Q: A loop methionine sits amid the binding site on this archaeal proteasome assembly chaperone family protein, and the binder is a nanobody.

Target: MIRGDTMEIVLEGKIKGKPKLIEGFPGLGLVGTIATEFLIEQLKAKPIGSITGSEIPPLVAVHDNKLVKPIGLFYAEKQNLLILHVISGIPGAENKIADLLVQKIKQWNVSEIISVESVAAPLLKKETKEGKGYYYCNNASCKKKMKALGLDELKEGIIMGVTGALMLKAKKLPLTCIFAETHTKLPDSKAAAKIIEVLNGYLDLKIDVKPLLKSAEEFEHKIKNLIQKATQASKTKDKKKLSYVG

Starting binder: EVQLVESGGGLVQPGGSLRLSCAASGRTISTFLLAWYRQAPGKGRELVAGISYAGITLYADSVKGRFTISRDNAKNTLYLQMNSLRPEDTAVYYCAALNLYGGAVIGGDPELYDYWGQGTLVTVSS

Computed backbone of the complex, before any changes:
């Protein structure tokens, strides 16, 4: 019997003890989704489950000839990392998802939750174009590592979504949050690359971010070219901006 | 798809109080980041206060201790209680809503918000 509002994850494989869990829900610039997707590909992580329930959008994405579930769980065995990959947010389900994750973290004996997110900060200084990183840690070891990686502590701001819910609910669990600055609602691979660079240093990974950075440049060139062609071909009718529902 | 309508603005003497309301229609905004912005003549929009779906608030330094942001999700409404008003609080006040599932906001870039109200004028003058 399936309850209408019950969410669940069932592991479809075995994991080593004390894995770390990386989660990235969509936000501004789709930074969490892009970063976790790239991480999964680079570490050759295998699907090991998904979040199911009546509130999960009935959609499947196709990427590189593979089917991608709305909220999939992946496992990188060599690194002992669980990676939650999210294509689409579920408005109103943030607390339910956080409750589920807290339950599974205990059940799976997860040693650390790592949230990868975007952050929107004031454009008061021009150097913010380079993409800045922020952290939140609930332990001294994490704070020391993040400072050494050149991140600033997130001392004020509003943290939303599943990460915000986890911060309120998982006060006793080791929680690490990495925020990459973005200023666009369009996909931001540069901000995602910042996330990967921080994870490289934090988890001693050796992931090359150049492919991700090259994609960002090609995407920007495509958009500029499309705008130029649209301007030449027509002086009428506005187009709505493409947006993602997180 | 979401319409925001502010009310409660007006003329008030220094030291007085006003309560602004922002009614949302079209869909529920219970999971949105909500904010009040204001715009004084000749200036850009500046963040006054923000509130998350979980009730976490952020205030501009210039209004801390004097203004209180709150939300009533059952009424789909955002509020701003403004006490100890000063002439420099004179501005058009705007309600804003951002549908953001994850991440963080520090301060706030007005261009990030999806929906805006028409604004309500607050004048603080003796």
């Amino acid at each position: 019997m399936i309850r209408g509002d019950t969410m669940e994850i069932v592991l479809e494989g075995k994991i080593k003890g004390k894995p770390k869990l990386i989660e990235g829900f969509p936000g501004l610039g789709l930074v969490g989704t892009i970063a976790t997707e790239f991480l999964i590909e680079q570490l050759k992580a295998k699907p090991i489950g998904s979040i199911t329930g009546s509130e999960i959008p009935p959609l499947v994405a196709v990427h590189d000839n593979k089917l991608v579930k709305p909220i999939g769980l992946f496992y990188a065995e060599k690194q002992n990392l669980l990676i939650l990959h999210v294509i689409s947010g579920i408005p109103g389900a943030e607390n339910k998802i956080a409750d589920l994750l807290v339950q599974k973290i205990k059940q799976w004996n997860v040693s650390e939750i790592i949230s990868v997110e975007s952050v929107a900060a004031p454009l008061l200084k021009k150097e913010t174009k380079e993409g800045k990183g922020y952290y939140y840690c609930n332990n001294a070891s994490c704070k020391k590592k993040m400072k050494a990686l050149g991140l600033d502590e997130l001392k004020e701001g509003i943290i939303m979504g599943v990460t915000g819910a986890l911060m309120l609910k998982a006060k006793k669990l080791p929680l690490t949050c990495i925020f990459a600055e973005t200023h666009t609602k369009l996909p931001d691979s540069k901000a995602a690359a910042k996330i990967i660079e921080v994870l490289n240093g934090y988890l001693d990974l050796k992931i090359d971010v150049k492919p991700l950075l090259k994609s960002a440049e090609e995407f920007e060139h495509k958009i500029k070219n499309l705008i130029q062609k649209a301007t030449q071909a027509s002086k009428t009718k506005d187009k709505k901006k493409l947006s993602y529902v997180g | 798809e979401v319409q925001l309508v502010e009310s409660g603005g007006g003329l008030v003497q220094p030291g007085g109080s006003l309560r602004l309301s922002c009614a949302a229609s079209g869909r529920t905004i219970s999971t949105f980041l909500l904010a009040w912005y204001r715009q004084a003549p000749g200036k850009g929009r500046e963040l006054v206060a923000g509130i998350s779906y979980a009730g976490i608030t952020l205030y501009a330094d210039s209004v801390k201790g004097r203004f209180t942001i709150s939300r009533d999700n059952a009424k789909n409404t955002l509020y701003l209680q403004m006490n100890s008003l000063r002439p420099e609080d004179t501005a058009v006040y705007y309600c804003a809503a951002l549908n953001l599932y994850g991440g963080a906001v520090i301060g706030g870039d007005p261009e990030l918000y999806d929906y805006w109200g028409q604004g309500t004028l607050v004048t603080v003058s003796s």

With each chain numbered sequentially, rather than by antibody convention, how do they meet?

A: That methionine, target Met160, lies against binder Leu33 and Leu100. The binder's CDR3 loop makes backbone hydrogen bonds to the target from Tyr101 through Ile106, while CDR1 and CDR2 cover target Ile158. All structures and binding outcomes here are computed, not measured.

Q: What does mutating binder glycine 103 to proline do to binding?

A: It is predicted to suffer. In CDR3, the Gly103 backbone hydrogen-bonds to target Glu117 and Met160, whereas the proline candidate has no reliable placement. Proline lacks an amide hydrogen and restricts the backbone, either of which could disrupt that pairing.

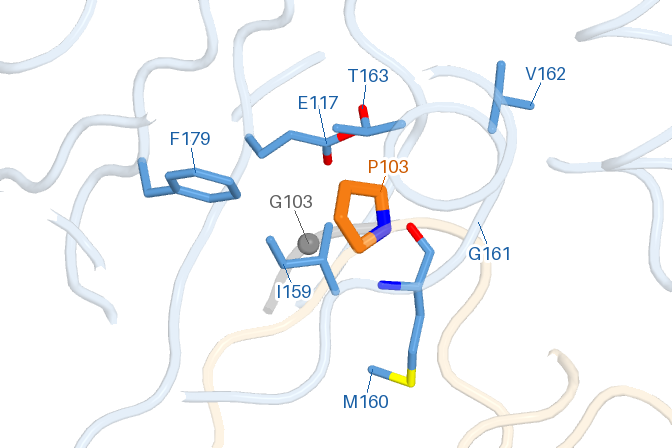
Glycine 103 to proline, overlaid on the parent's pose near target Glu117 and Met160, with the old residue gray, the new orange and the target blue. In every panel, a dashed line is a polar contact in that particular model; the text follows the consensus of the predictions, so the two can differ.

Q: Is leucine 33 to valine positive, negative or null for affinity?

A: Negative, by prediction. Leu33 in CDR1 rests against target Ile158 and Met160, and with valine the binding arrangement becomes uncertain. The shorter side chain may not reach this hydrophobic pair.

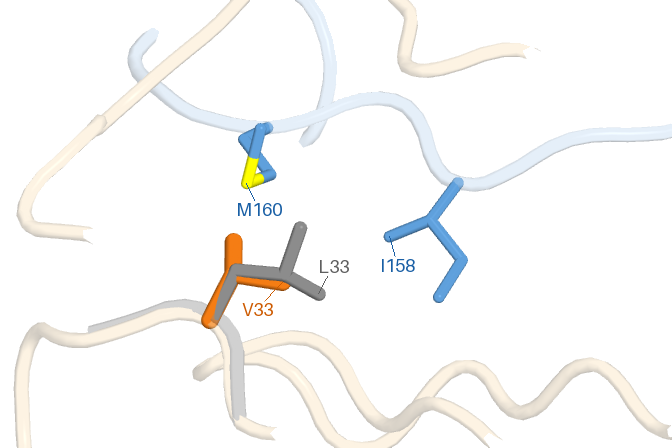
Leucine 33 to valine, overlaid on the parent's pose beside target Ile158 and Met160.

Q: Following leucine 33 to aspartate and alanine 104 to isoleucine, how does the candidate compare with the parent sequence?

A: It is expected to bind worse, and its position is unresolved. Aspartate brings charge toward target Ile158 and Met160. Isoleucine may crowd the spot where CDR3's Ala104 fits against target Val119, Ile159 and Phe179. Either could be responsible.

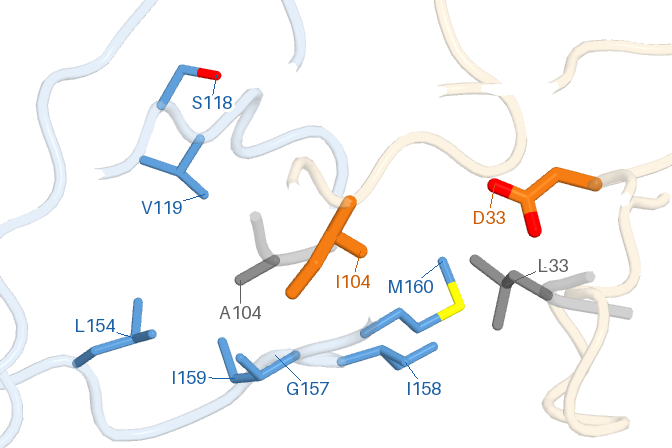
Leucine 33 to aspartate and alanine 104 to isoleucine, with target Val119, Ile158 and Met160.

Q: Would glycine 50 to proline with alanine 104 to aspartate hurt?

A: Yes, the pair is predicted to hurt, and no dependable complex emerges. Gly50 in CDR2 only grazes target Ile158, but proline might distort the binder there. Aspartate would put a charge into alanine's hydrophobic surroundings.

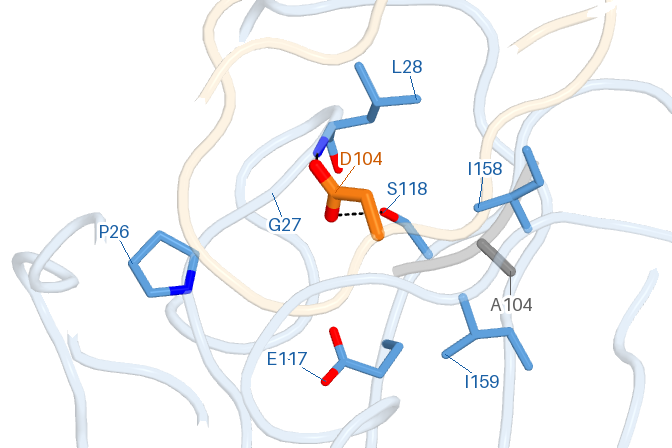
Alanine 104 to aspartate, with target Glu117, Ser118 and Ile159.

Q: Does threonine 31 to glutamine with glycine 103 to tyrosine help or hurt?

A: It hurts modelled binding and leaves the docking uncertain. Thr31 in CDR1 originally leans on target Pro91. A tyrosine ring may not fit where binder Gly103 hugs the target backbone, though the two effects cannot be separated.

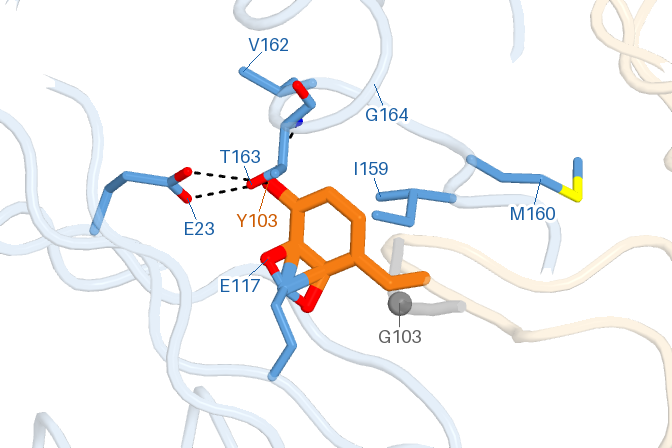
Glycine 103 to tyrosine, with target Glu117, Ile159 and Met160.

Q: How would you characterise isoleucine 51 to methionine with serine 52 to valine?

A: Unfavourable: predicted binding suffers. Both original CDR2 residues merely brush target Ile158, and the candidate cannot be placed with confidence, so the contacts offer little explanation.

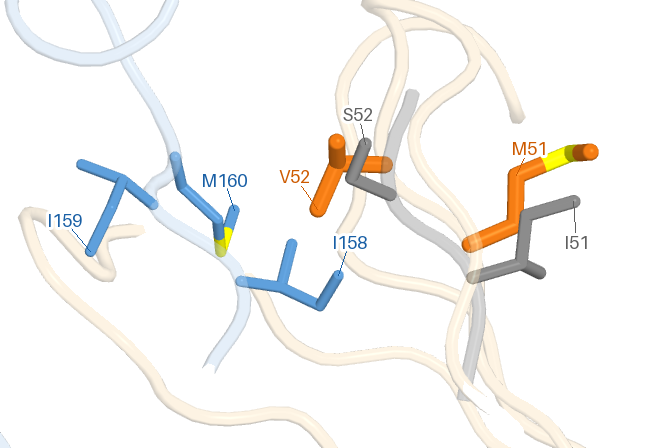
Isoleucine 51 to methionine and serine 52 to valine, near target Ile158 and Met160.

Q: How do you rate isoleucine 51 to tryptophan with tyrosine 53 to histidine?

A: Negative for computed affinity, with no settled arrangement. Tyr53 in CDR2 lies against target Glu94 in the parent sequence. Histidine may cover that residue less well, or the bulky tryptophan may disturb the loop. None of these mutations is kept.

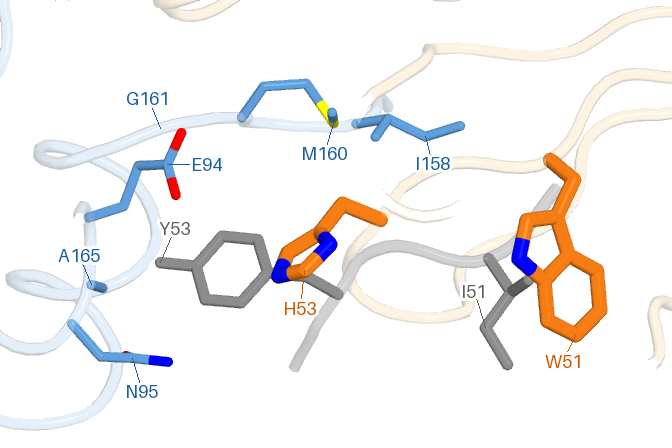
Isoleucine 51 to tryptophan and tyrosine 53 to histidine, with target Glu94, Ile158 and Met160.

Q: After isoleucine 56 to alanine and glycine 102 to serine, how does the binder compare?

A: It is predicted to bind better, and both mutations enter the parent sequence. In CDR3, position 102 trades a backbone hydrogen bond with target Pro26 for contact with Phe25 and a hydrogen bond to Glu117. CDR2's position 56 skims target Ile158 before and after. Binder Leu112 gains target Thr184, while binder Ala104 loses target Ile159. A small hydroxyl suits a glutamate partner and may explain the gain, but neither mutation appears alone.

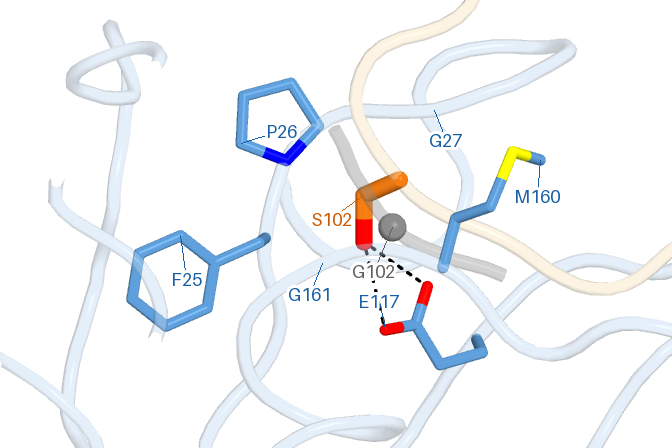
Glycine 102 to serine, with target Phe25, Pro26 and Glu117.

Q: Would tyrosine 53 to phenylalanine weaken binding?

A: Yes, it is predicted to. In the current parent sequence, Tyr53 touches target Met160 and hydrogen-bonds to the Gly161 backbone. Phenylalanine holds no lasting contact, and binder Leu112 loses target Thr184. The hydroxyl probably anchors the ring, and tyrosine stays.

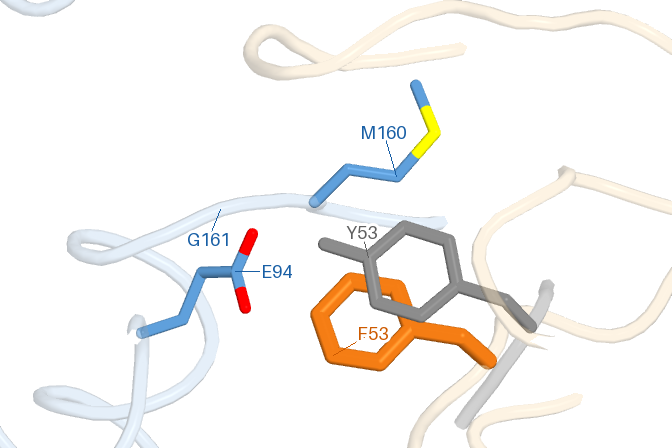
Tyrosine 53 to phenylalanine, with target Glu94, Met160 and Gly161.

Q: Does serine 52 to glutamate hurt or help?

A: It hurts predicted binding badly. Ser52 now nestles against target Met160, and the glutamate candidate finds no convincing fit. A longer, charged side chain probably suits this nonpolar spot poorly.

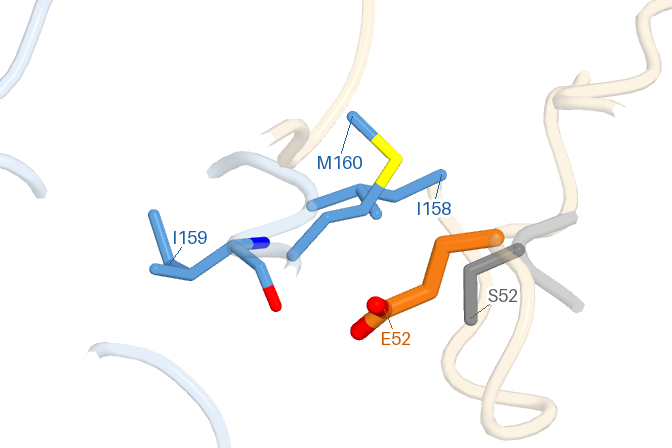
Serine 52 to glutamate, overlaid on the parent's pose near target Ile158 and Met160.

Q: What is the effect of serine 52 to aspartate with leucine 112 to valine?

A: Strongly unfavourable in the prediction, with no trustworthy placement. Aspartate again puts an acid beside target Met160, while valine shortens a CDR3 side chain that reaches target Leu28 and Thr184. The glutamate result makes the charge suspect, but valine may contribute.

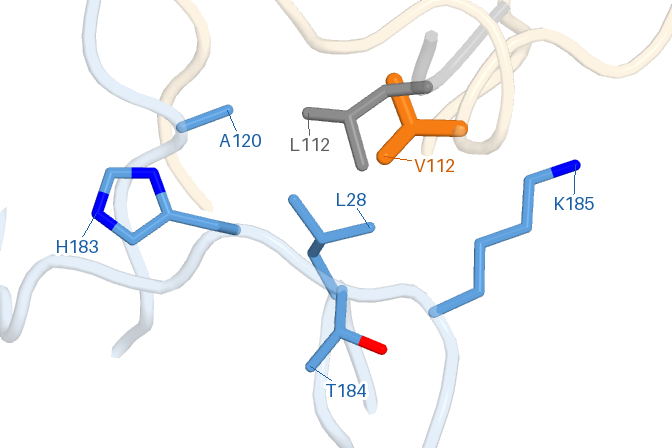
Leucine 112 to valine, with target Leu28, Thr184 and Lys185.

Q: Is glycine 108 to proline positive, negative or null?

A: Positive for predicted affinity, so it joins the parent sequence. Gly108 in CDR3 only brushes target Ala120, Ala121 and Pro122, whereas proline settles onto Ala120. Binder Gly107 and Asp109 gain hydrogen bonds to the backbones of target Ala120 and Leu123, suggesting that proline steadies a useful loop shape. Binder Ala56 also gains target Ile158, although binder Leu58 and Tyr101 shed some packing.

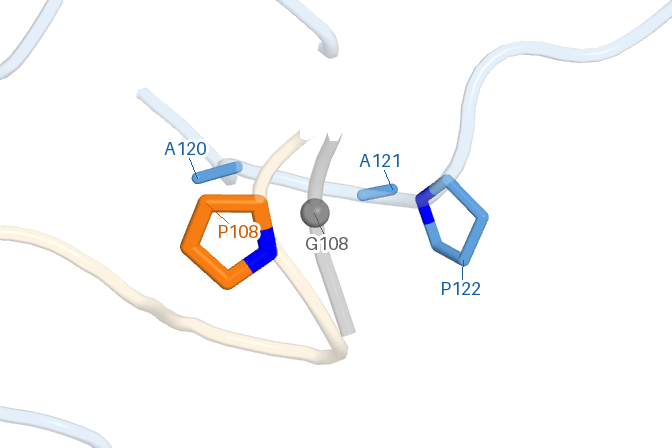
Glycine 108 to proline, with target Ala120, Ala121 and Pro122.

Q: With serine 52 to valine and glycine 107 to phenylalanine, how does the candidate compare?

A: It is modelled to bind worse. Valine keeps target Met160 and adds Ile158, and phenylalanine preserves the backbone bond to target Ala120. However, binder Pro108 comes off Ala120, and the binder's framework Lys64 loses its salt bridge to target Glu156. The added bulk may shift how the binder sits.

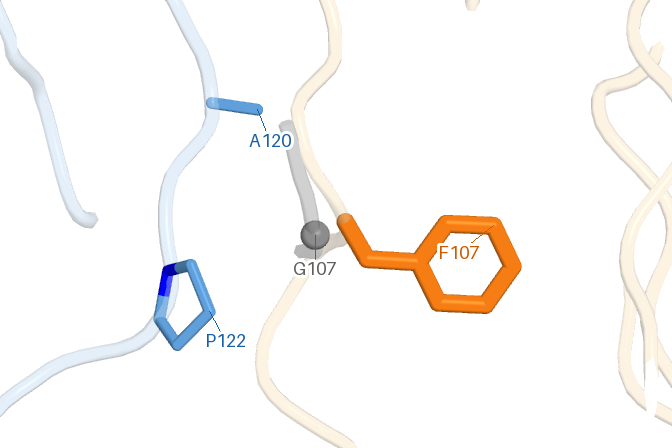
Glycine 107 to phenylalanine, with target Ala120 and Pro122.

Q: Would tyrosine 101 to lysine with aspartate 109 to leucine hurt?

A: Yes, the predicted loss is large. Lysine keeps target Pro91 and the backbone bond to Gly161, but loses tyrosine's contacts with target Gly246. Leucine gives up hydrogen bonds to target Leu123 and His183 and lies along Ala120 to Pro122 instead. Binder Gly107 also loses its backbone bond. Packing is both gained and lost elsewhere, and apparently cannot replace these polar links.

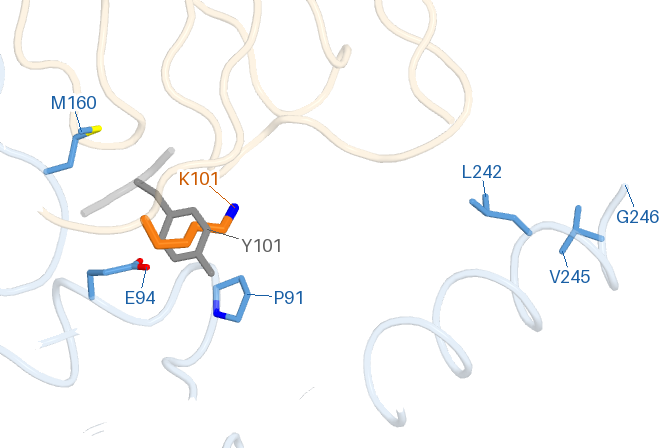
Tyrosine 101 to lysine, with target Pro91 and Gly246.

Q: Does phenylalanine 32 to tyrosine with leucine 33 to phenylalanine help or hurt?

A: It helps predicted binding, and both CDR1 mutations are carried forward. Position 32 has no persistent target contact either way. Leu33 by now only grazes target Ile158, and phenylalanine lightly touches both Ile158 and Met160. Binder Asp109 loses its packing against target Leu123. These contacts do not clearly explain the gain.

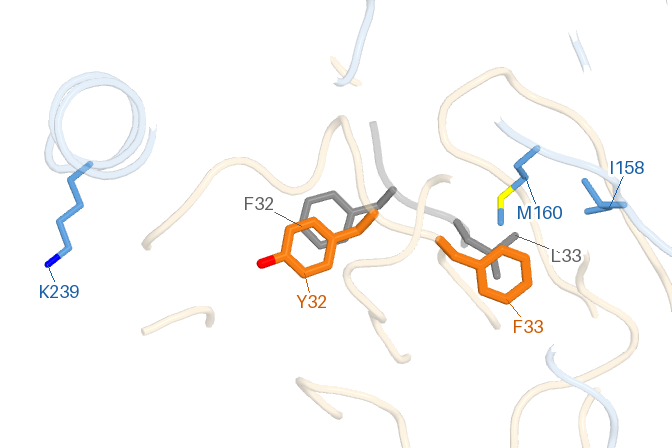
Phenylalanine 32 to tyrosine and leucine 33 to phenylalanine, with target Ile158, Met160 and Lys239.

Q: How would you characterise alanine 104 to methionine?

A: Unfavourable: computed binding suffers, so alanine stays. Methionine keeps the backbone bonds to target Ser118 and Ala120 and adds contact with Leu154 and Ile159, but binder Ile106 loses Leu154. The larger side chain seems to compete with its neighbour.

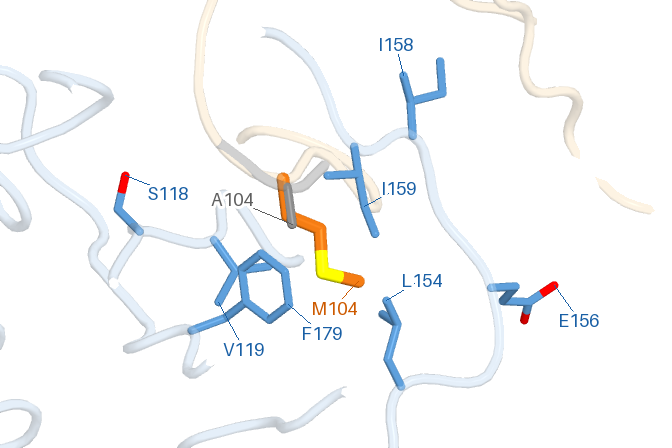
Alanine 104 to methionine, with target Val119, Leu154, Ile159 and Phe179.

Q: Which design comes out best overall?

A: The one combining phenylalanine 32 to tyrosine, leucine 33 to phenylalanine, isoleucine 56 to alanine, glycine 102 to serine and glycine 108 to proline. It is predicted to bind far better than the start, with moderate confidence in its interface.

Its sequence is: EVQLVESGGGLVQPGGSLRLSCAASGRTISTYFLAWYRQAPGKGRELVAGISYAGATLYADSVKGRFTISRDNAKNTLYLQMNSLRPEDTAVYYCAALNLYSGAVIGPDPELYDYWGQGTLVTVSS

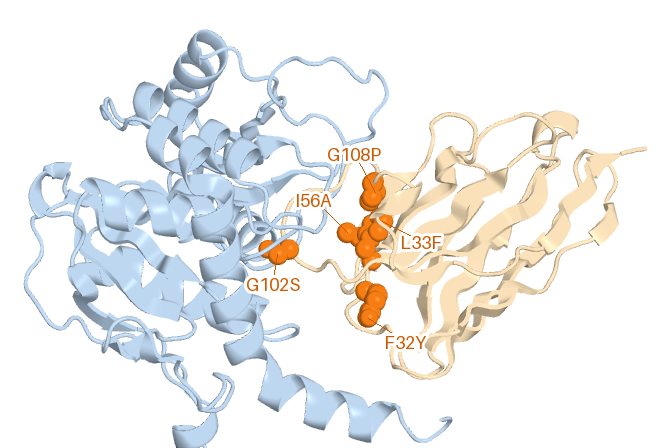
The whole final complex, with the target pale blue, the binder pale orange and side chains that differ from the start as orange spheres.

Q: What does this target want from a binder?

A: The predictions favour a CDR3 whose backbone pairs with target Ser118, Ala120, Ile158, Met160 and Gly161. On the binder, that means small Gly103 and Ala104, hydrophobic Leu100, Ile106 and Leu112, and rigid Pro108. The best model also keeps aromatic Tyr101, and pairs binder Ser102, Asp109, Asp114 and Lys64 with target Glu117, His183, Lys185 and Glu156, respectively.

Around target Ile158 and Met160, they favour a binder with a large hydrophobe at 33, a small neutral serine at 52 and tyrosine's hydroxyl at 53. They disfavour acid at 52, proline at 103 and extra bulk at 104. Removing the polar links at 101 and 109 also looks costly, though that evidence comes only from changing both together.